Designing a minibinder against a MoaD/ThiS family protein from Halobacteria

One arginine stands out on this target: a positive charge on a protein rich in acidic residues, close to a greasy patch that a binder can cover.

Target, a MoaD/ThiS family protein: MHWKLFATLAETAGEREVDVEVEPNATLADALAALFERHPALEAEIVEDGTVRDHINLLRNGEDPFTDGDGLDTRLDEDDELAAFPPVTGG

Starting design, an 86-residue minibinder: SSEELREELIRVYAQLVDLKEEAEEVYYESDDEERRSRLRTLLKLADQTLRHIERLMAEGFDSEARIYRYKEDARDLMEFLERAMQ

Predicted complex (target, then binder):
Amino acid sequence: MHWKLFATLAETAGEREVDVEVEPNATLADALAALFERHPALEAEIVEDGTVRDHINLLRNGEDPFTDGDGLDTRLDEDDELAAFPPVTGG
Amino acid sequence: SSEELREELIRVYAQLVDLKEEAEEVYYESDDEERRSRLRTLLKLADQTLRHIERLMAEGFDSEARIYRYKEDARDLMEFLERAMQ
């Protein structure tokens, strides 16, 4: 499972791209958990109180799984590409 | 070199600005709600990336690591936008 980390998330992790291992039929939640095992500092930036923070954007193959999908329960394929963006601010 | 890296970022910034404008037209003209939803999200994220680059330029390109990362961020965003417009 491949993660691309944007902007300040890449600074926190120290790398832009992270490959993590997940089980077959893994969900987006599973891929996030694997990412946090590799880079624990990312968890506070992405999750609050067990849910993805309101201003974080997560993409699966360029699409937002929270708008028209199953959110964290979205099932992933092995060759899916995941992206995480930090909070959008006014500038 | 440091100068070459800054020049690359400036070029990629201009390319993302142009592609974002093209994607905005596709968004407003499209009657495909799935494409509109993808473009709406990607346009917002492209704006965020452009603002990060603009801030780095205003600060005088003071971090080669950020120049490289934001250049790659912009390239990834352009690829996402191109796929969403097809």

That arginine is the target's R16. Around it lie the target's F6, L59 and F85, which are greasy, its acidic E11 and E63, and the stretch P86, P87, V88 near the chain's end. The starting design covers this surface with two helices. From helix 3, the binder's D73 and D76 form salt bridges with R16, while its L77 and F80 lie against the greasy patch. From helix 2, the binder's R38 pairs with E63, L45 sits on N57 and F85, and Q48 reaches P86 to V88. All structures and outcomes here come from computer prediction; no binding has been measured. Each variant below is compared with the best design so far.

1. Q: D62 sits in the binder's loop between helices 2 and 3. What does the substitution D62N do?
A: It leaves the predicted binding about the same, so the starting design stays the best. Neither D62 nor N62 has a lasting contact with the target, so removing this charge probably matters little to the interface.

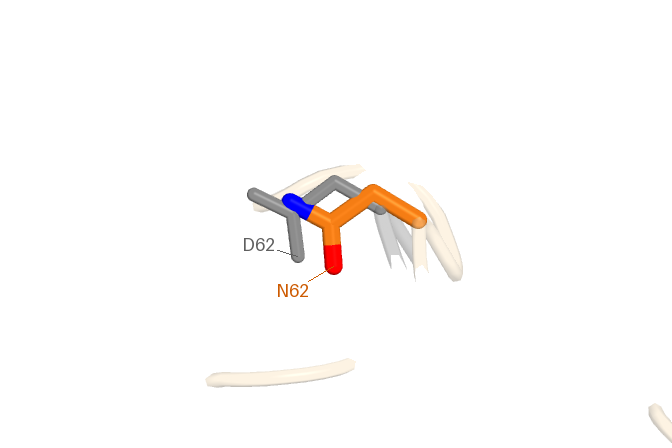
The D62N substitution in close-up, with the old side chain gray and the new one orange; no target residue is close enough to be drawn. Dashes in these pictures mark polar contacts in a single prediction; the text counts only contacts that most of the models share.

2. Q: L45 is on helix 2, facing the target. What happens with L45H?
A: The modelled interaction gets weaker, and L45 is kept. H45 still touches the target's N57 and F85 and adds a hydrogen bond to N57, as does the binder's K44. Meanwhile the binder's F80 shifts from L59 to F6. The extra hydrogen bonds don't make up the difference, perhaps because histidine is more polar than leucine beside the greasy F85.

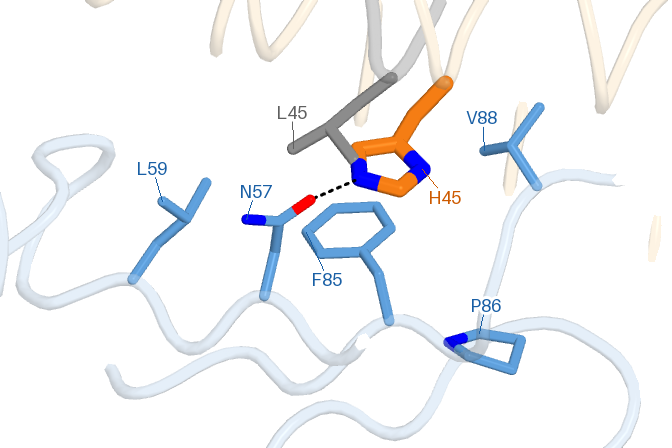
The L45H substitution beside the target's N57, L59, F85, P86 and V88.

3. Q: One variant changes both helices at once, with L42Y on helix 2 and L77S on helix 3. How does the pair do?
A: It is far inferior by the score, and neither substitution is carried forward. L42 only grazes the target's L59 and G62, whereas L77 rests on F85. The model can't place the new pair with confidence. Serine is small and polar, so it probably covers F85 poorly, but the two changes can't be told apart here.

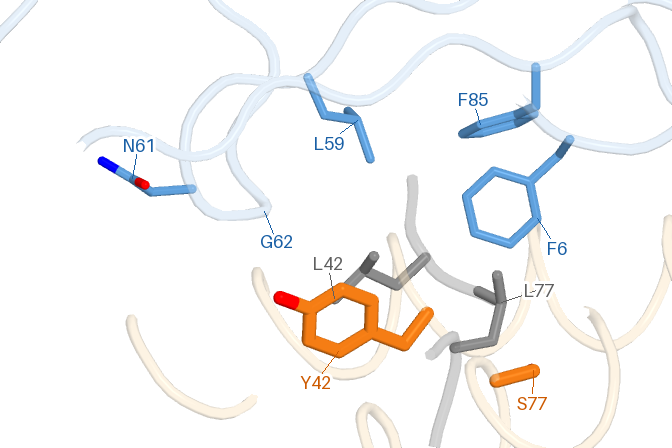
The L42Y and L77S substitutions near the target's F6, L59, N61, G62 and F85.

4. Q: K44 on helix 2 and Y70 on helix 3 both lie at the margin of the contact. What do K44S and Y70K do together?
A: They are predicted to destabilize the complex severely, so the starting design still leads. K44 has only a slight contact with the target's N57, and Y70 only slight ones with A7 and E11. The variant has no reliable predicted pose. Contacts this light don't explain so large a drop, and the pair doesn't show which change matters.

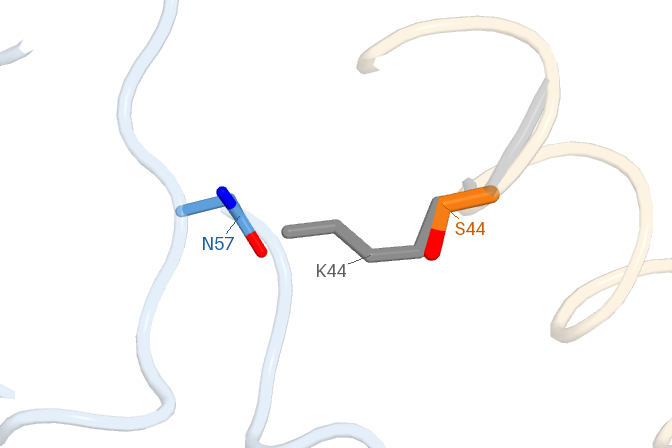
The K44S substitution, laid onto the earlier design's pose, with the target's N57.

5. Q: R51 is further along helix 2. Can it become a valine, R51V?
A: The score hardly moves, and R51 stays. The arginine merely brushes the target's V88, and V51 has no lasting contact at all. There is probably little here to lose.

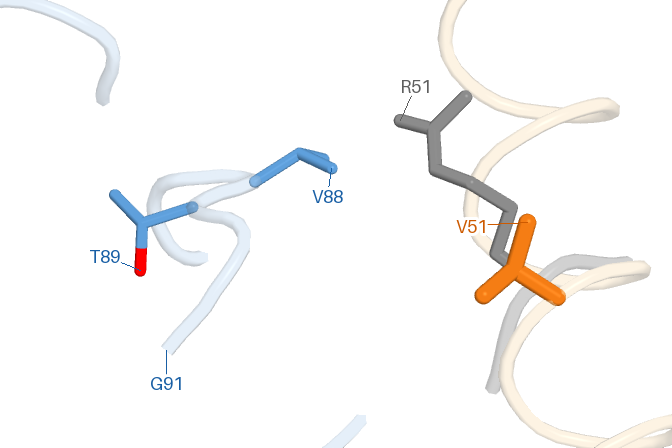
The R51V substitution near the target's V88, T89 and G91.

6. Q: K44M on helix 2 is now joined by E72R on helix 3. What does this variant do?
A: It is predicted to bind far more weakly and is set aside. E72 lies against the target's R16, and K44 has its light touch on N57. No trustworthy pose comes back for the variant. E72R swaps a negative charge for a positive one beside R16, and that repulsion may contribute, though K44M changes at the same time.

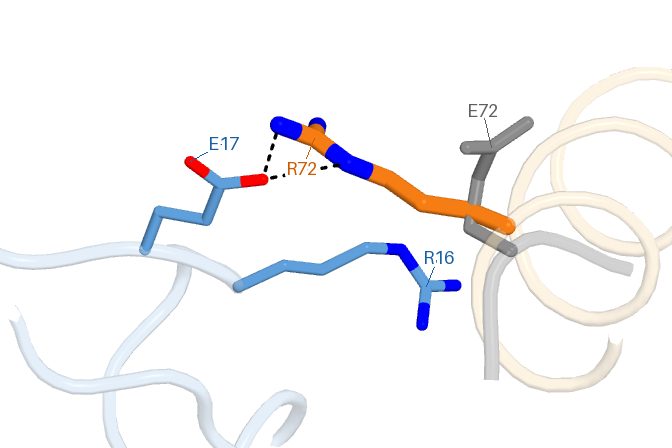
The E72R substitution beside the target's R16 and E17.

7. Q: Two neighbours on helix 3 change together, E72P and D73F. What follows?
A: The modelled interaction gets much weaker, and both original residues remain. E72 lies against the target's R16. D73 does more: it touches F6, hydrogen-bonds to the backbone of A7 and forms a salt bridge with R16. The variant's pose is too uncertain to read. Proline tends to disrupt helices and phenylalanine can't form the salt bridge, so either change could be responsible.

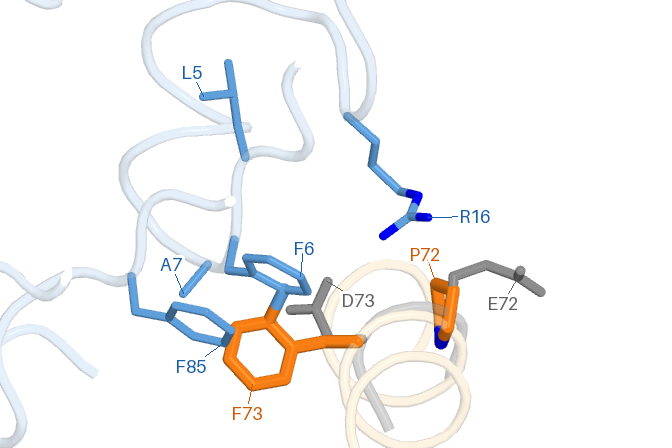
The E72P and D73F substitutions near the target's L5, F6, A7, R16 and F85.

8. Q: Q48 on helix 2 faces the end of the target's chain. What if it turns greasy, as Q48L?
A: This variant is far inferior by the score, so Q48 stays. The glutamine hydrogen-bonds to the backbone of the target's P86 and P87 and touches V88; L48 keeps only the V88 contact. A polar side chain may suit this spot better than a greasy one.

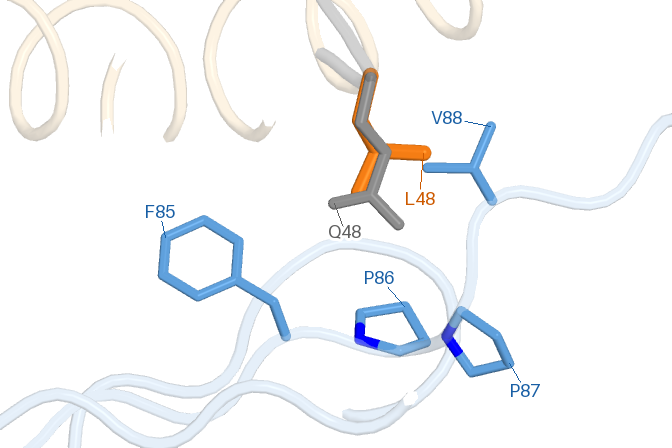
The Q48L substitution beside the target's F85, P86, P87 and V88.

9. Q: Back at position 45 on helix 2, what about a larger greasy residue, L45F?
A: The complex is predicted to be strongly destabilized, and the leucine is kept again. L45 touches the target's N57 and F85, but with F45 the model finds no pose it trusts. Phenylalanine is greasy too, so polarity can't be the reason this time; its extra bulk may be.

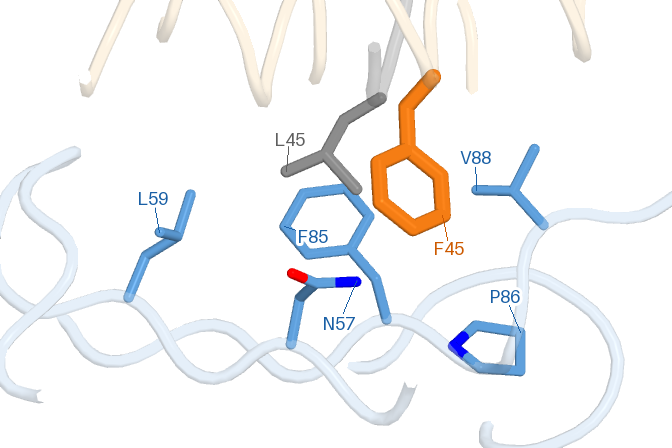
The L45F substitution near the target's N57, L59, F85, P86 and V88.

10. Q: R38 sits near the start of helix 2. What does R38A do?
A: It is predicted to bind far more weakly, and R38 remains. The arginine lies on the target's E63 and forms a salt bridge with it. The variant's placement is not dependable. Alanine is short and uncharged, so it probably can't replace that contact.

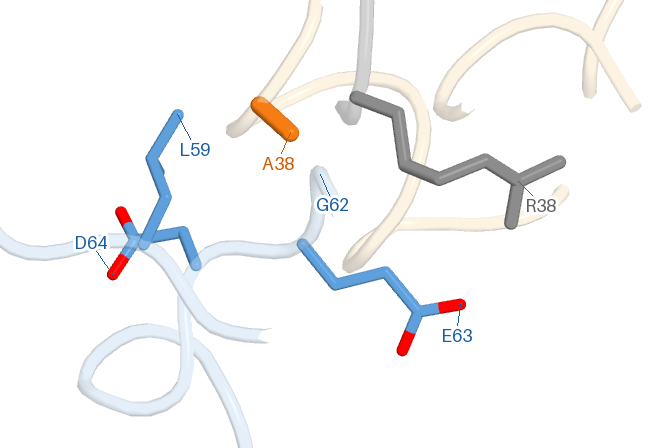
The R38A substitution near the target's L59, G62, E63 and D64.

11. Q: Two substitutions fall on helix 3, R66W and F80V. How does this variant compare?
A: Its modelled interaction is much weaker, so the starting design still leads. R66 forms a salt bridge with the target's E11, and F80 covers L59, G62 and A83. The new pose is not confident. Tryptophan gives up the charge and valine is smaller than phenylalanine; either loss might matter, and the pair can't separate them.

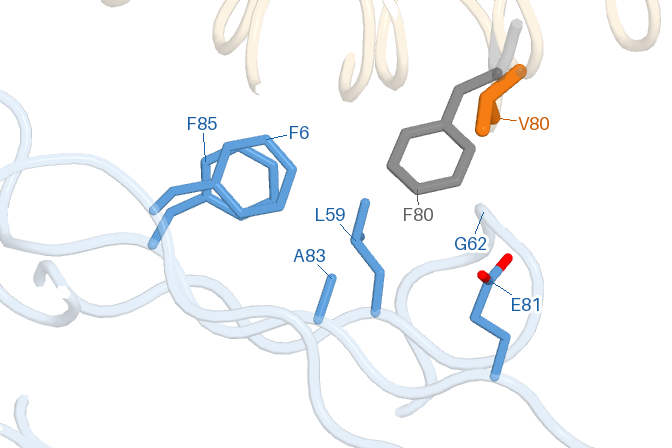
The F80V substitution, laid onto the earlier design's pose, with the target's F6, L59, G62, E81, A83 and F85.

12. Q: H52 lies on helix 2, one turn beyond Q48. What does H52F do?
A: It is predicted to bind more tightly, and becomes the best design so far. H52 touches only the target's A7, while F52 reaches A7, T8 and P86. The larger, greasier ring probably covers more of this surface.

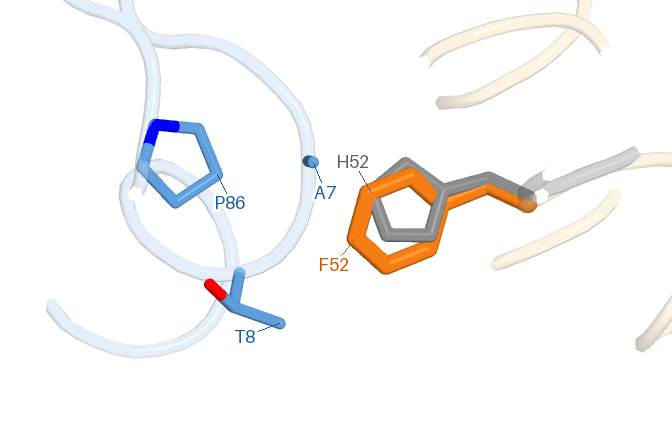
The H52F substitution beside the target's A7, T8 and P86.

13. Q: With F52 in place, Q48N on helix 2 and R69N on helix 3 are made together. What now?
A: The pair is superior by the score, so both join H52F in the best design so far. N48 keeps the target's V88 but loses P86 and the backbone hydrogen bonds to P86 and P87. N69 keeps R16 but gives up the salt bridge with E11. Elsewhere, the binder's K44 gains a hydrogen bond to N57, and R51 and F52 now touch V88, although K44 leaves V88 and F52 leaves T8. Removing a positive charge near R16 may help, but the two changes aren't tested apart. The lost hydrogen bonds at position 48 are evidently not decisive on their own.

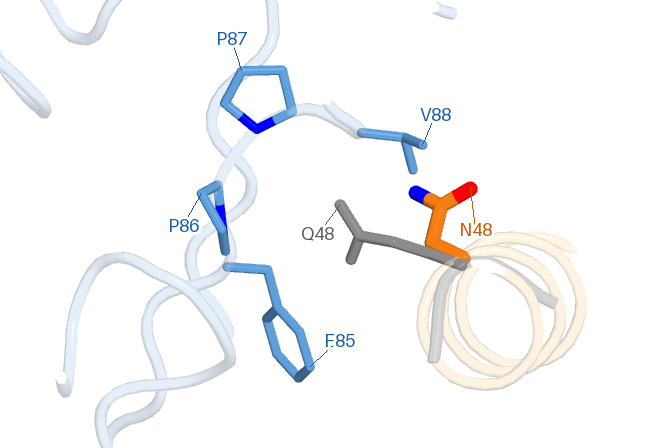
The Q48N substitution near the target's F85, P86, P87 and V88.

14. Q: R38 on helix 2 returns, this time as R38Q. Does the charge matter?
A: The prediction is about level, so R38 stays in the best design. The salt bridge with the target's E63 is gone, but Q38 still touches E63 and hydrogen-bonds to the backbone of G62. A long polar side chain may be enough here, where alanine is not.

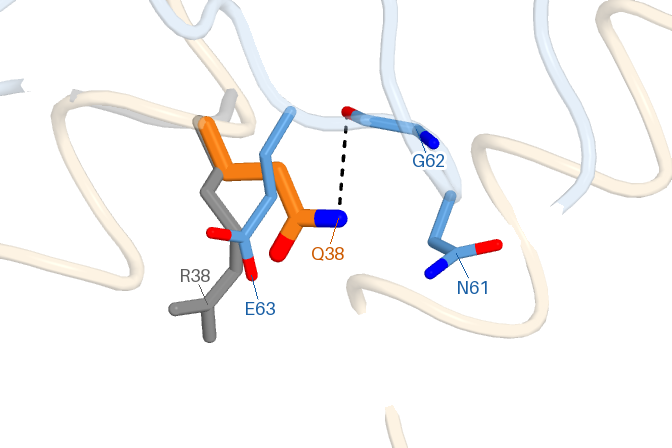
The R38Q substitution beside the target's N61, G62 and E63.

15. Q: E79, on helix 3, has no lasting contact with the target. What does the charge reversal E79R bring?
A: Nothing clear either way, and E79 is kept. R79 forms a salt bridge with the target's E81 but sits close to K4, a like charge. The binder's R83 loses its own salt bridge with E81, D76 comes near that same acid, and E72 gains a hydrogen bond from its backbone to R16. The gains and losses probably offset each other.

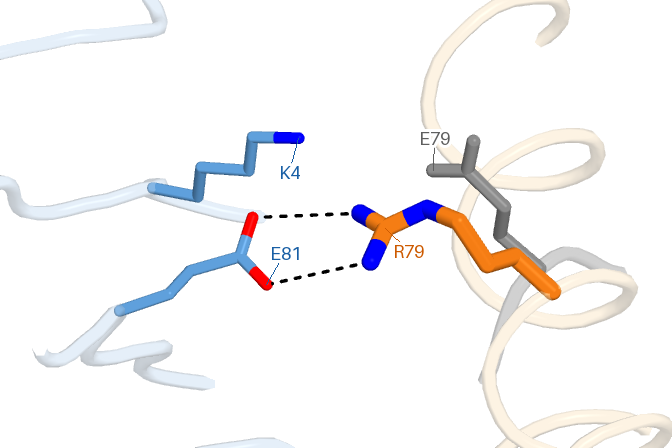
The E79R substitution between the target's K4 and E81.

16. Q: R51 on helix 2 now touches V88. What if its charge is reversed, R51E?
A: The variant scores on a par with the best design so far, which doesn't change. Both R51 and E51 rest on the target's V88. As with the earlier valine, the predictions seem indifferent to charge at this position.

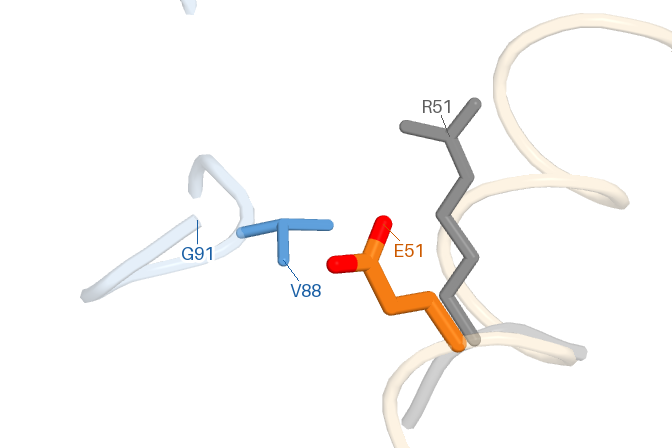
The R51E substitution near the target's V88 and G91.

17. Q: R38F on helix 2 comes with D76A on helix 3. How do they fare?
A: They are predicted to destabilize the complex badly, and neither is adopted. F38 still touches the target's E63 but loses the salt bridge. A76 keeps F6 but loses K4, along with the salt bridges to K4 and R16, and the binder's R83 lets go of E81. Since R38Q does no harm without that charge, the loss of D76's charge is a reasonable suspect, though R38F is never tested alone.

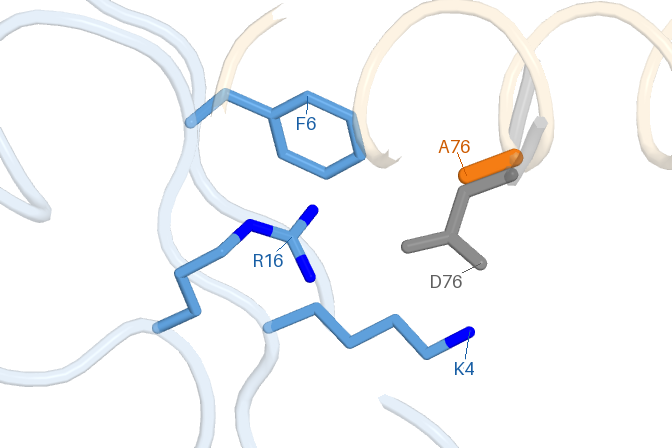
The D76A substitution beside the target's K4, F6 and R16.

The overall best is therefore the design carrying H52F, Q48N and R69N. It is predicted to bind far more tightly than the starting design, with a confident modelled interface.

Final design: SSEELREELIRVYAQLVDLKEEAEEVYYESDDEERRSRLRTLLKLADNTLRFIERLMAEGFDSEARIYNYKEDARDLMEFLERAMQ

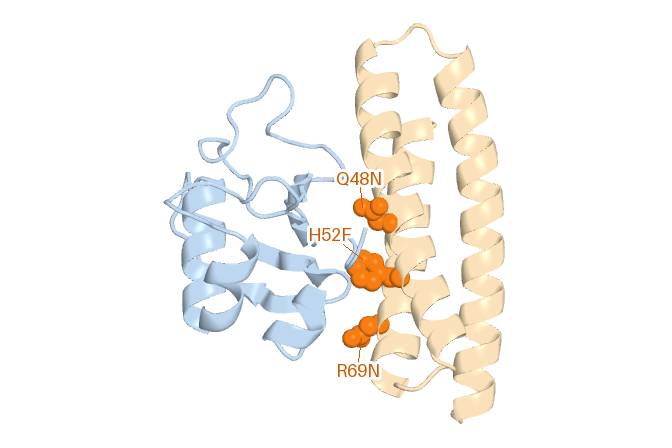
The whole final complex, target pale blue and binder pale orange, with the side chains that differ from the start (N48, F52 and N69) as orange spheres.

What does this target want from a binder? At its greasy patch of F6, L59 and F85, the predictions favor leucine at binder position 45, where both histidine and phenylalanine do worse. L77 and F80 cover the same patch, but their replacements are tested only in pairs, so keeping them is the cautious choice. Around R16, the predictions favor keeping the acids E72, D73 and D76, again with the doubt that comes from paired changes. Near A7 and V88, a large aromatic at position 52 is the clearest single gain. Position 48 appears to prefer a polar residue to leucine, with asparagine favored only alongside R69N. Facing E63, position 38 seems to need a side chain that is long and polar, charged or not, and alanine is best avoided. Positions 51, 62 and 79 tolerate the changes tried, so they are freer places to vary.